# Reading an antibody interface with Protein C10

The starting design is an antibody Fv that sits against bacterial Protein C10 using both variable domains, VH and VL.

Target sequence: MSHSTNYRTTLITVAANCTAPLSAPPAKPGTVARMQYEMLLARPCELTSDELLRAVERARKGADAAARLFDKPQACLRASPLVKQYGFGLHHDAEARVALVPVECDDYARLLADPDVRKRPGMRSSRN

Starting design: VH: EVTLKESGPALVKPTQTLTLTCTFSGFSLSLSRMGVGWIRQPPGKALEWLANIGWLDKKVYNPSLKNRLTISKDTSKNQVVLTMTNMDPVDTATYYCARAIAGVLLVWGQGTMVTVSS VL: DIQMTQSPSSLSASVGDRVTITCLASEDIRVSLAWYQQKPGKAPKLLIYAADLLQSGVPSRFSGSGSGTDYTLTISSLQPEDFATYYCQQFYTLALTFGGGTKVEIK

Co-folded model of the target and the binder:
Amino acid sequence: MSHSTNYRTTLITVAANCTAPLSAPPAKPGTVARMQYEMLLARPCELTSDELLRAVERARKGADAAARLFDKPQACLRASPLVKQYGFGLHHDAEARVALVPVECDDYARLLADPDVRKRPGMRSSRN
Amino acid sequence: EVTLKESGPALVKPTQTLTLTCTFSGFSLSLSRMGVGWIRQPPGKALEWLANIGWLDKKVYNPSLKNRLTISKDTSKNQVVLTMTNMDPVDTATYYCARAIAGVLLVWGQGTMVTVSS
Amino acid sequence: DIQMTQSPSSLSASVGDRVTITCLASEDIRVSLAWYQQKPGKAPKLLIYAADLLQSGVPSRFSGSGSGTDYTLTISSLQPEDFATYYCQQFYTLALTFGGGTKVEIK
Repeated sequence: MSHSTNYRTTLITVAANCTAPLSAPPAKPGTVARMQYEMLLARPCELTSDELLRAVERARKGADAAARLFDKPQACLRASPLVKQYGFGLHHDAEARVALVPVECDDYARLLADPDVRKRPGMRSSRN
Repeated sequence: EVTLKESGPALVKPTQTLTLTCTFSGFSLSLSRMGVGWIRQPPGKALEWLANIGWLDKKVYNPSLKNRLTISKDTSKNQVVLTMTNMDPVDTATYYCARAIAGVLLVWGQGTMVTVSS
Repeated sequence: DIQMTQSPSSLSASVGDRVTITCLASEDIRVSLAWYQQKPGKAPKLLIYAADLLQSGVPSRFSGSGSGTDYTLTISSLQPEDFATYYCQQFYTLALTFGGGTKVEIK
């Protein structure tokens, strides 16, 4: 059974209830959001969603936990705080590799308008 | 590994237009999600940001210089070009290009010195 | 435009000293702050981004902190190779701005 979280040629858009006026880095150290931001900035267009989730799991809980991560279904990046709270879209290319796209950037607007790019909304924040 | 190299004239006369080219090695601009920034530094002085261009051609200019600056990409040559009009001796500086992601200037070129004098 | 005020403009310190450099933004930049090191005759090098994230290959004696408008760069035990000028830069807005720089000299 496949438990992949990968998307191809897809923009995960900022959640409809995100109140951030501009994108900003997650501030709190050690959080999933902060680690995802750091890894995507350090290795843009190099990591798939599955690889990113595994890398964060490795950093938080060690190699054994990371190796077993996809034994169970995992939430995809539509659930990421980056799209829910911090004003970043997440673009997946044709090889499923992920990049940060700040919501205020014209690159975001162009991806949103591109009919060849599939759109998936970020999940709404429960704190809304 | 991504590297950047600036090229252009070392000497420019006042009122002339400066054209600088940033050439990338290690990947293709057309296939990457990378932006490019231009920064200058007069001798002995602080860094000054000039312009950025995003991977889908979002262009942002230093407001104090925007009437003099044009930034563009030539993806067929793997290059970013900066043009600055009406050069003056106060524009004498080392000019850098840098890989920009979300406003962070991750990797810098070695810089090219441009002197503006008669 | 967001103004970045960096202090001190220069300092002298001995090898082994703790060095702290401050950067004040004219408005809240929500930890959208990077630090760069520039050695004489060389291009700047990224040290820290997002206020406290250390770039790969940067020694652990460098650290960043701060939030809102107030940010600091700390060198916990100054080494001879740390003799350089340091710049802060905000990336909260699309129009990027640098601080004026801090020159660190060996006493």

Numbering runs sequentially along each chain. VH R33 reaches target strand residues H91 and D93, while CDR-H2 lies along the target helix bearing D106, D107 and R110. CDR-H3 and the CDR-L2 region meet another helix around target Y37 and L41, and CDR-L1 and CDR-L3 cover the target loop from L22 to A27.

All structures here are modeled, so read every effect on binding as a prediction. Each design is compared with the reference, the best design up to that point.

## The VH loops

Is binding lost with VH L31T? No, it is predicted to improve. Neither leucine nor threonine at this CDR-H1 position keeps steady contact with the target, so the contacts do not explain the gain. VH L31T joins the reference.

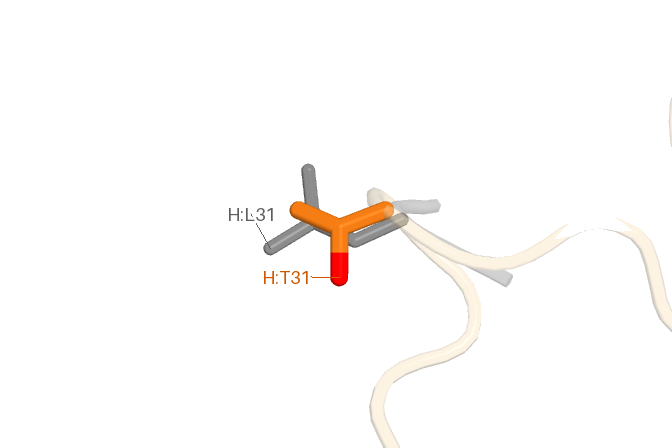
VH L31T has no target residue near enough to draw; close-ups show old side chains in gray, new ones in orange and target residues in blue. Here and below, any dashes link polar atoms that lie close in one sampled model; only those that persist from model to model count as bonds in the text.

How does VH V104I change affinity for the target? It is predicted to lower it. The CDR-H3 valine rests against target L41, whereas the variant cannot be placed reliably. Isoleucine is just one carbon larger, which suggests a snug site. Valine stays.

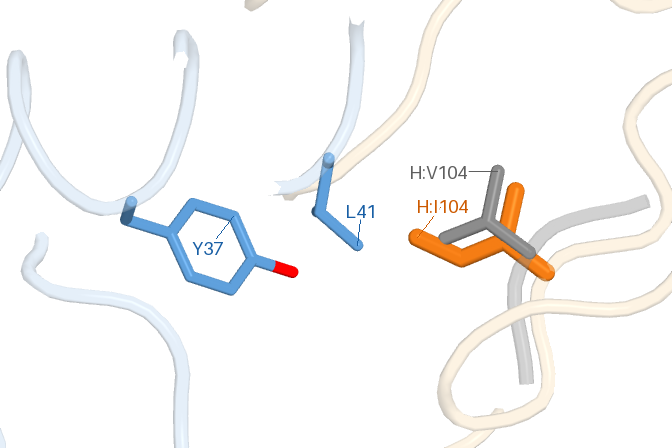
VH V104I beside target Y37 and L41.

Is binding diminished in the VH R33S variant? Yes, predicted binding is greatly diminished. The CDR-H1 arginine forms a salt bridge with target D93, hydrogen-bonds to target H91 and the backbone of H91 and R97, and lies against target C45 and A99. The variant has no dependable pose, but serine, short and uncharged, presumably cannot sustain this network. Arginine stays.

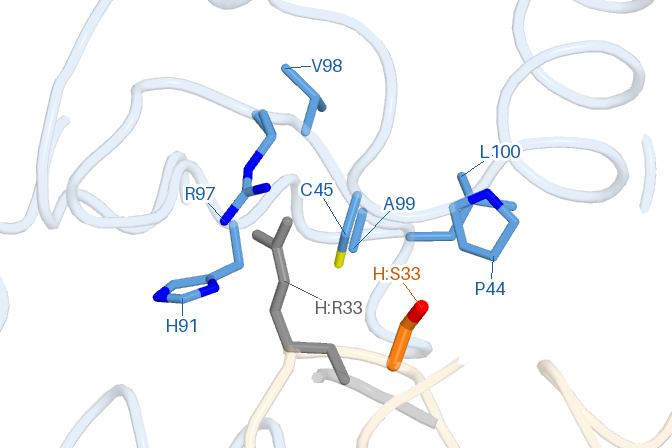
VH R33S among target C45, H91, R97 and A99.

## The VL loops and CDR-H3

If we swap in VH I101S and VL V31W, does the binder hold onto the target any differently? Yes, its modeled hold is far weaker, and both edits are dropped. In the reference, VH I101 touches target L41 and P44, and VL V31 touches target P25 and A27. The new contacts are uncertain. Serine may give up nonpolar packing and tryptophan may crowd the loop, but their effects cannot be separated.

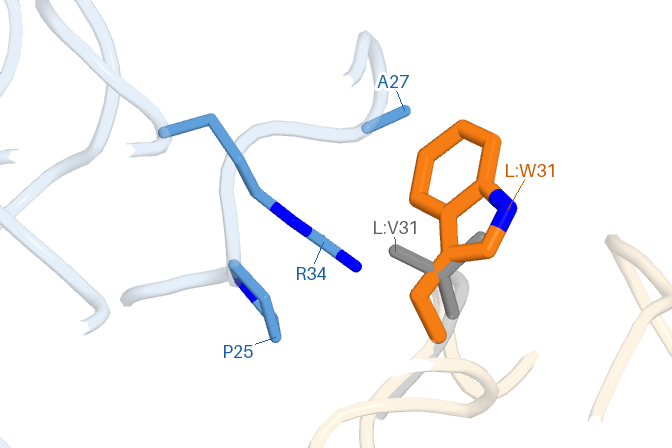
VL V31W near target P25, A27 and R34.

Is binding lost with VH R99Y and VL A50W? Yes, computed binding declines sharply, so the reference stands. VH R99 only grazes target P44, while VL A50 sits against target P25 and hydrogen-bonds through its backbone to target R34. No trustworthy pose emerges for the variant. Tryptophan could be too large for the alanine's space, though the tyrosine may also contribute.

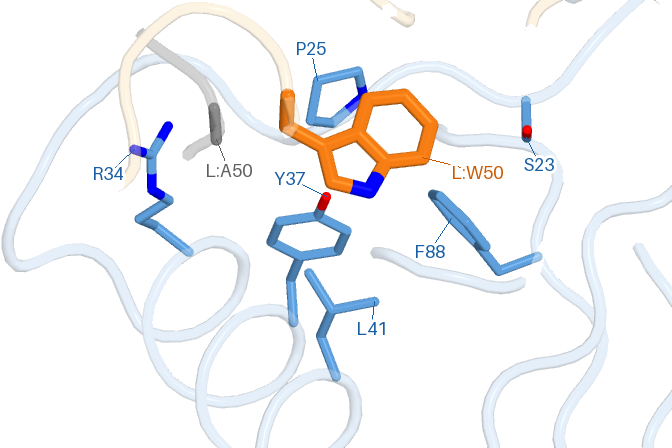
VL A50W with target P25, R34, Y37 and F88.

How do VL S32A and VL D52K change affinity? They are expected to lower it greatly, and neither is kept. VL S32 skims target A24 and P25, and VL D52 forms a salt bridge with target R34. The variant's placement is unresolved. Lysine would put a positive charge beside that arginine, a plausible cause, although losing the serine hydroxyl may matter too.

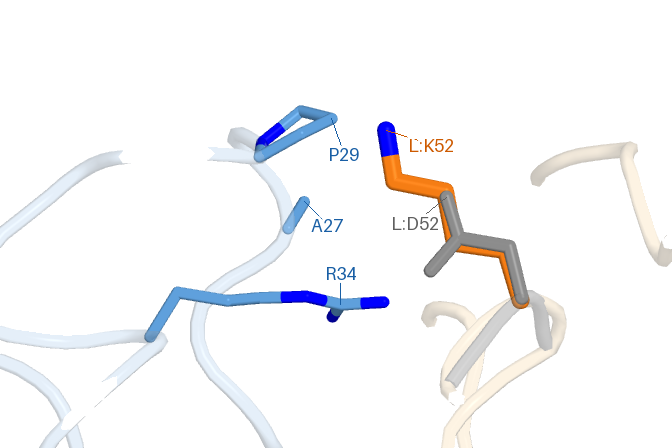
VL D52K, laid onto the reference pose, near target A27, P29 and R34.

Is binding diminished with VH I101M and VL Y92L? No, it is predicted to be about the same. Methionine takes over the contacts with target L41 and P44, leucine keeps the tyrosine's contact with target L22, and VL R30 gains a hydrogen bond to that residue's backbone. Both sites seem to accept another hydrophobic side chain. Neither edit is carried forward.

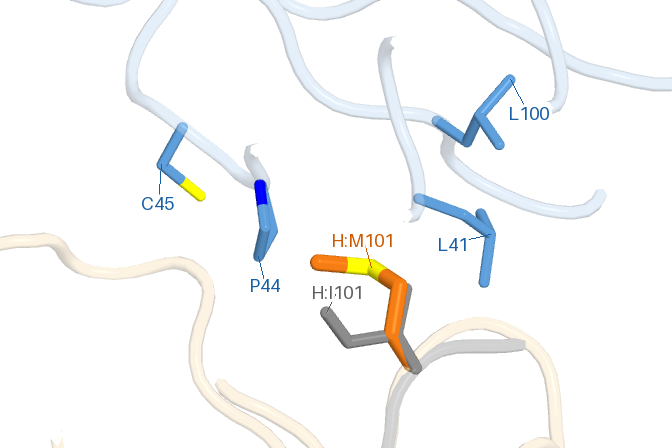
VH I101M beside target L41, P44 and C45.

With VH I101V and VL L53I swapped in, does the binder hold on any differently? Yes, it is modeled to hold on better, and both edits join the reference. VH V101 still meets target L41 and P44, and VL I53 still meets target R34, Y37 and E38. With the partners unchanged, these compact, beta-branched side chains may simply fit better, but neither can be credited alone.

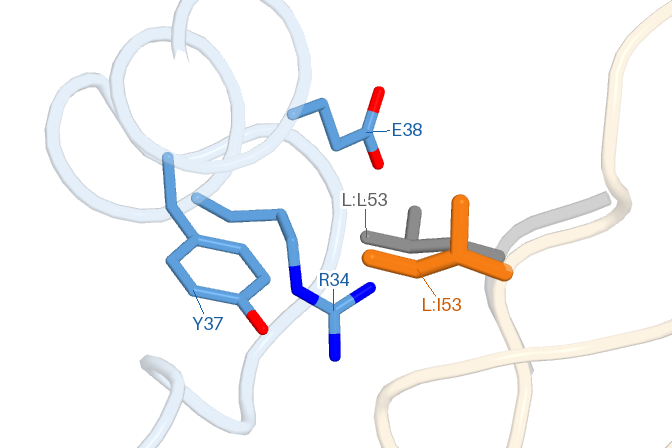
VL L53I against target R34, Y37 and E38.

## VH at the strands and the D107 helix

Is binding lost with VH R33A and VH R99Y? Yes, predicted binding falls steeply, and both arginines stay. VH R33 bonds to target H91, D93 and R97, and VH R99 leans on target P44; the variant yields no reliable pose. Alanine cannot supply the salt bridge, and the result echoes VH R33S. However, VH R99Y also appears in an earlier unfavorable pair and may share the blame.

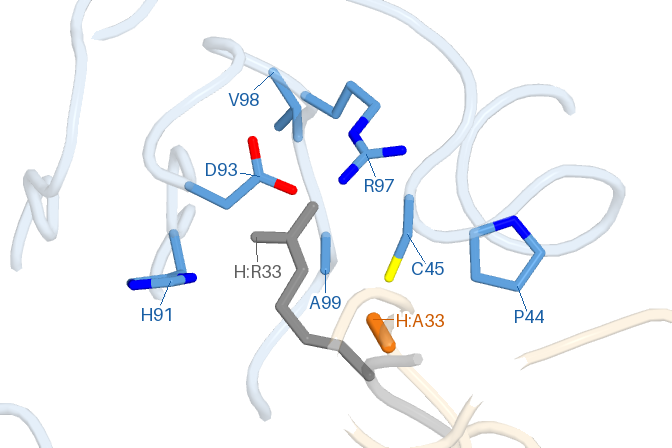
VH R33A, laid onto the reference pose, among target C45, H91, D93 and R97.

How does VH K58S change affinity for the target? It raises predicted affinity greatly and joins the reference. Just before the edit, this CDR-H2 lysine simply rests against target D106. Serine keeps that contact and hydrogen-bonds to target D107 through both backbone and side chain, while the VH D57 backbone gains a bond to target R110. The shorter residue probably lets the loop settle against the helix.

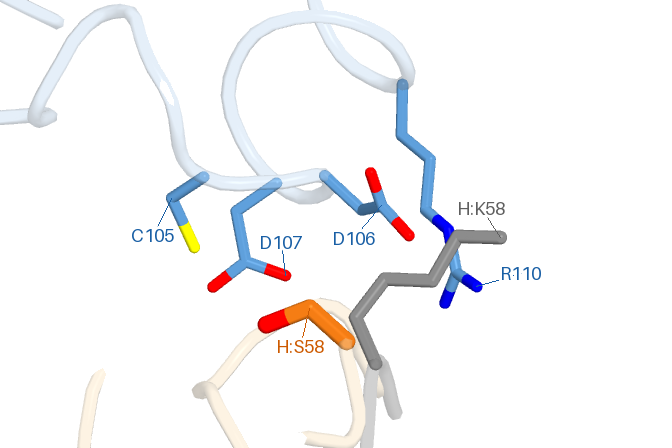
VH K58S alongside target D106, D107 and R110.

## Around the L22–A27 loop, and within CDR-H1

Is binding diminished in the variant with VL D52E and VL F91L? Yes, computed binding is diminished, so both are dropped. Glutamate preserves the salt bridge with target R34 and adds packing there. Leucine, however, loses the phenylalanine's contact with target P25, and VL A50 parts from target Y37. Aromatic rings stack well on proline, so the missing ring is a reasonable suspect, though neither edit is tested alone.

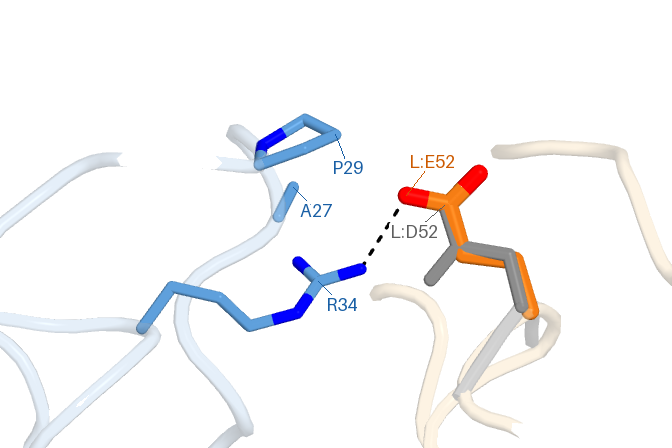
VL D52E near target A27, P29 and R34.

If we swap in VH G35E, does the binder hold on any differently? Not really; its predicted hold is much as before. Neither glycine nor glutamate at this CDR-H1 position steadily touches the target, which may be why the added charge matters little. The reference keeps glycine.

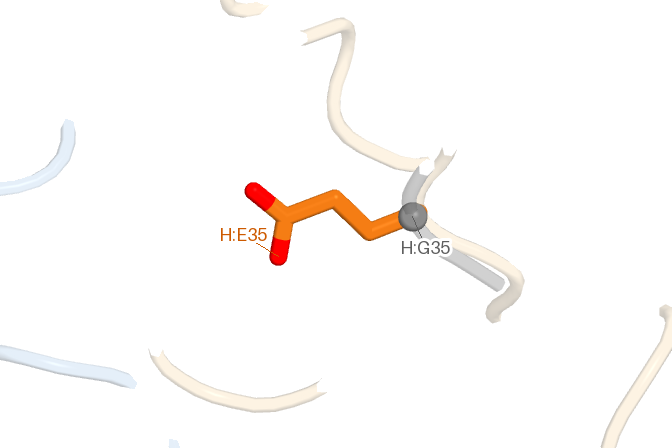
VH G35E, with no target residue close enough to show.

Is binding lost with VL T93L? No, it is expected to be preserved. Threonine and leucine alike only brush target L22 from CDR-L3, so the greasier side chain finds little to bury against. VL A50 loses contact with target Y37 here too, without evident cost. The edit is not adopted.

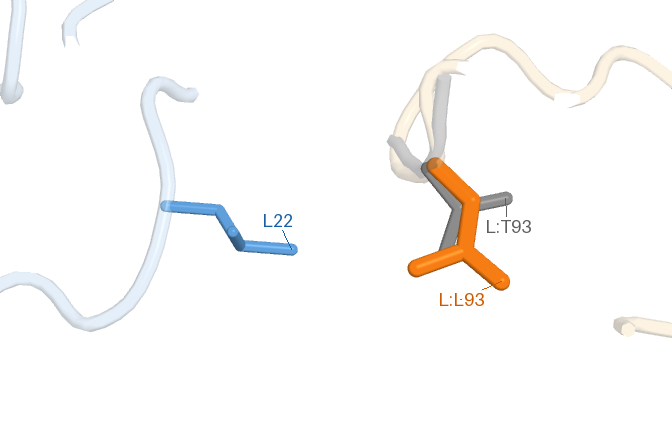
VL T93L next to target L22.

How does VL S32N change affinity? It lowers predicted affinity greatly. The CDR-L1 serine lightly touches target A24 and P25, whereas asparagine presses more fully on P25. Closer contact need not help: the larger amide may crowd the loop or bury polar atoms without a partner, though the contacts alone do not settle this. Serine stays.

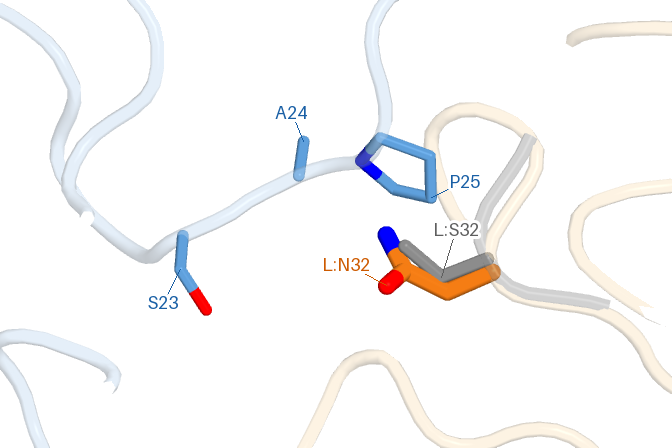
VL S32N beside target S23, A24 and P25.

## Along the target helices

Is binding diminished with VL R30G and VL Y49F? No, modeled binding is essentially undiminished. Glycine gives up the arginine's contact with target A24. Phenylalanine, in the framework, keeps the tyrosine's contacts with target Y37 and L41 and adds E38, while VH L106 picks up target P44. The arginine and the hydroxyl may be dispensable, or gains may offset losses. The reference is unchanged.

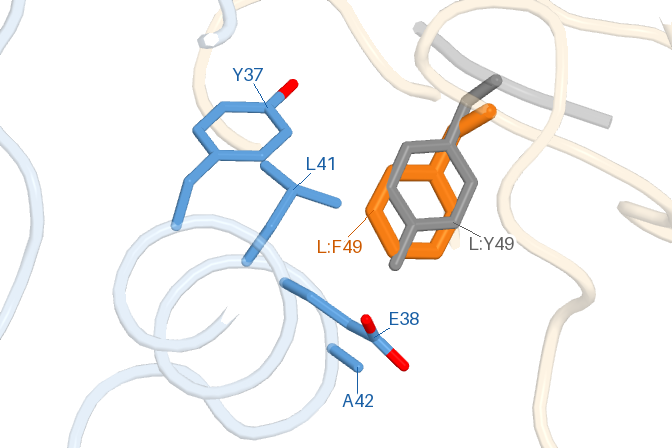
VL Y49F against target Y37, E38, L41 and A42.

If we swap in VH W55Y, does the binder hold on any differently? Not appreciably, by prediction. The CDR-H2 tryptophan lies against target H91 and L111. Tyrosine instead hydrogen-bonds to target H91 and touches target A99 and V101, while the backbone bond to target D107 persists. One aromatic arrangement seems to substitute for the other, and tryptophan stays.

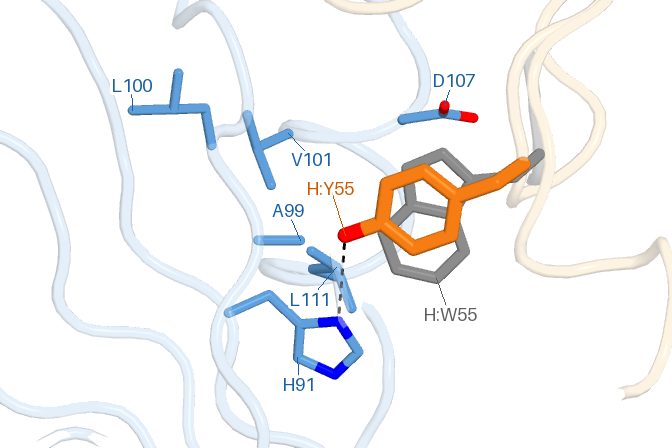
VH W55Y among target H91, A99, V101, D107 and L111.

Is binding lost with VH G54E? No, computed binding stays about level. The CDR-H2 glycine hardly reaches target D107. Glutamate rests on target C105, and VH S58 gains a hydrogen bond to the target D107 backbone. Placing a negative charge near an acidic stretch may cancel those benefits. The edit is not kept.

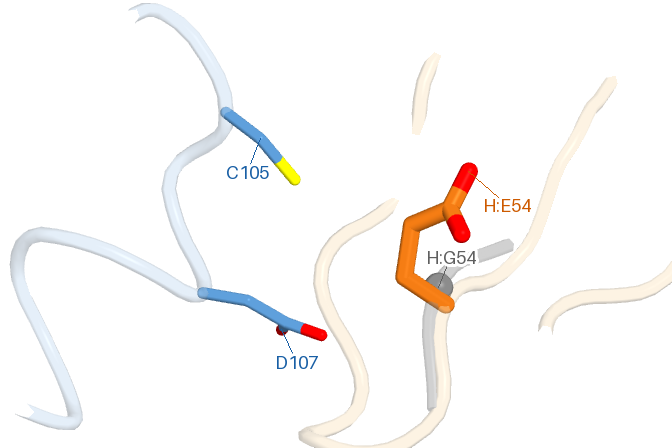
VH G54E near target C105 and D107.

## The whole interface

The best design carries VH L31T, VH K58S, VH I101V and VL L53I. It is predicted to bind far better than the start, with a confidently modeled interface.

Its sequence: VH: EVTLKESGPALVKPTQTLTLTCTFSGFSLSTSRMGVGWIRQPPGKALEWLANIGWLDSKVYNPSLKNRLTISKDTSKNQVVLTMTNMDPVDTATYYCARAVAGVLLVWGQGTMVTVSS VL: DIQMTQSPSSLSASVGDRVTITCLASEDIRVSLAWYQQKPGKAPKLLIYAADILQSGVPSRFSGSGSGTDYTLTISSLQPEDFATYYCQQFYTLALTFGGGTKVEIK

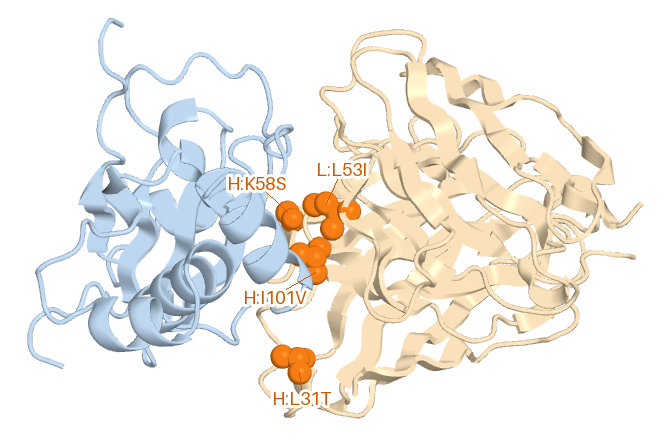
The whole complex, with the target in pale blue, the binder in pale orange and side chains that differ from the start as orange spheres.

In VH, the predictions favor arginine at 33, long enough to reach the target backbone and charged to pair with target D93. They favor serine at 58, with the neighboring backbone bonded to target D107 and R110, and accept tryptophan or tyrosine at 55. Compact nonpolar residues at 101 and 104 suit target L41. Threonine is preferred to leucine at 31, for reasons the contacts leave open.

In VL, they favor an acidic residue at 52 facing target R34, an aliphatic one at 53 and an aromatic one at 49 against target Y37. Around target P25, they support keeping small residues at VL 31, 32 and 50 and phenylalanine at VL 91. Most of this VL evidence comes from paired edits and is less certain.

The clearest predicted liabilities are shortening VH R33 and enlarging VH V104 or VL S32, even modestly. The paired edits also caution against tryptophan at VL 31 or 50, lysine at VL 52, tyrosine at VH 99 and serine at VH 101.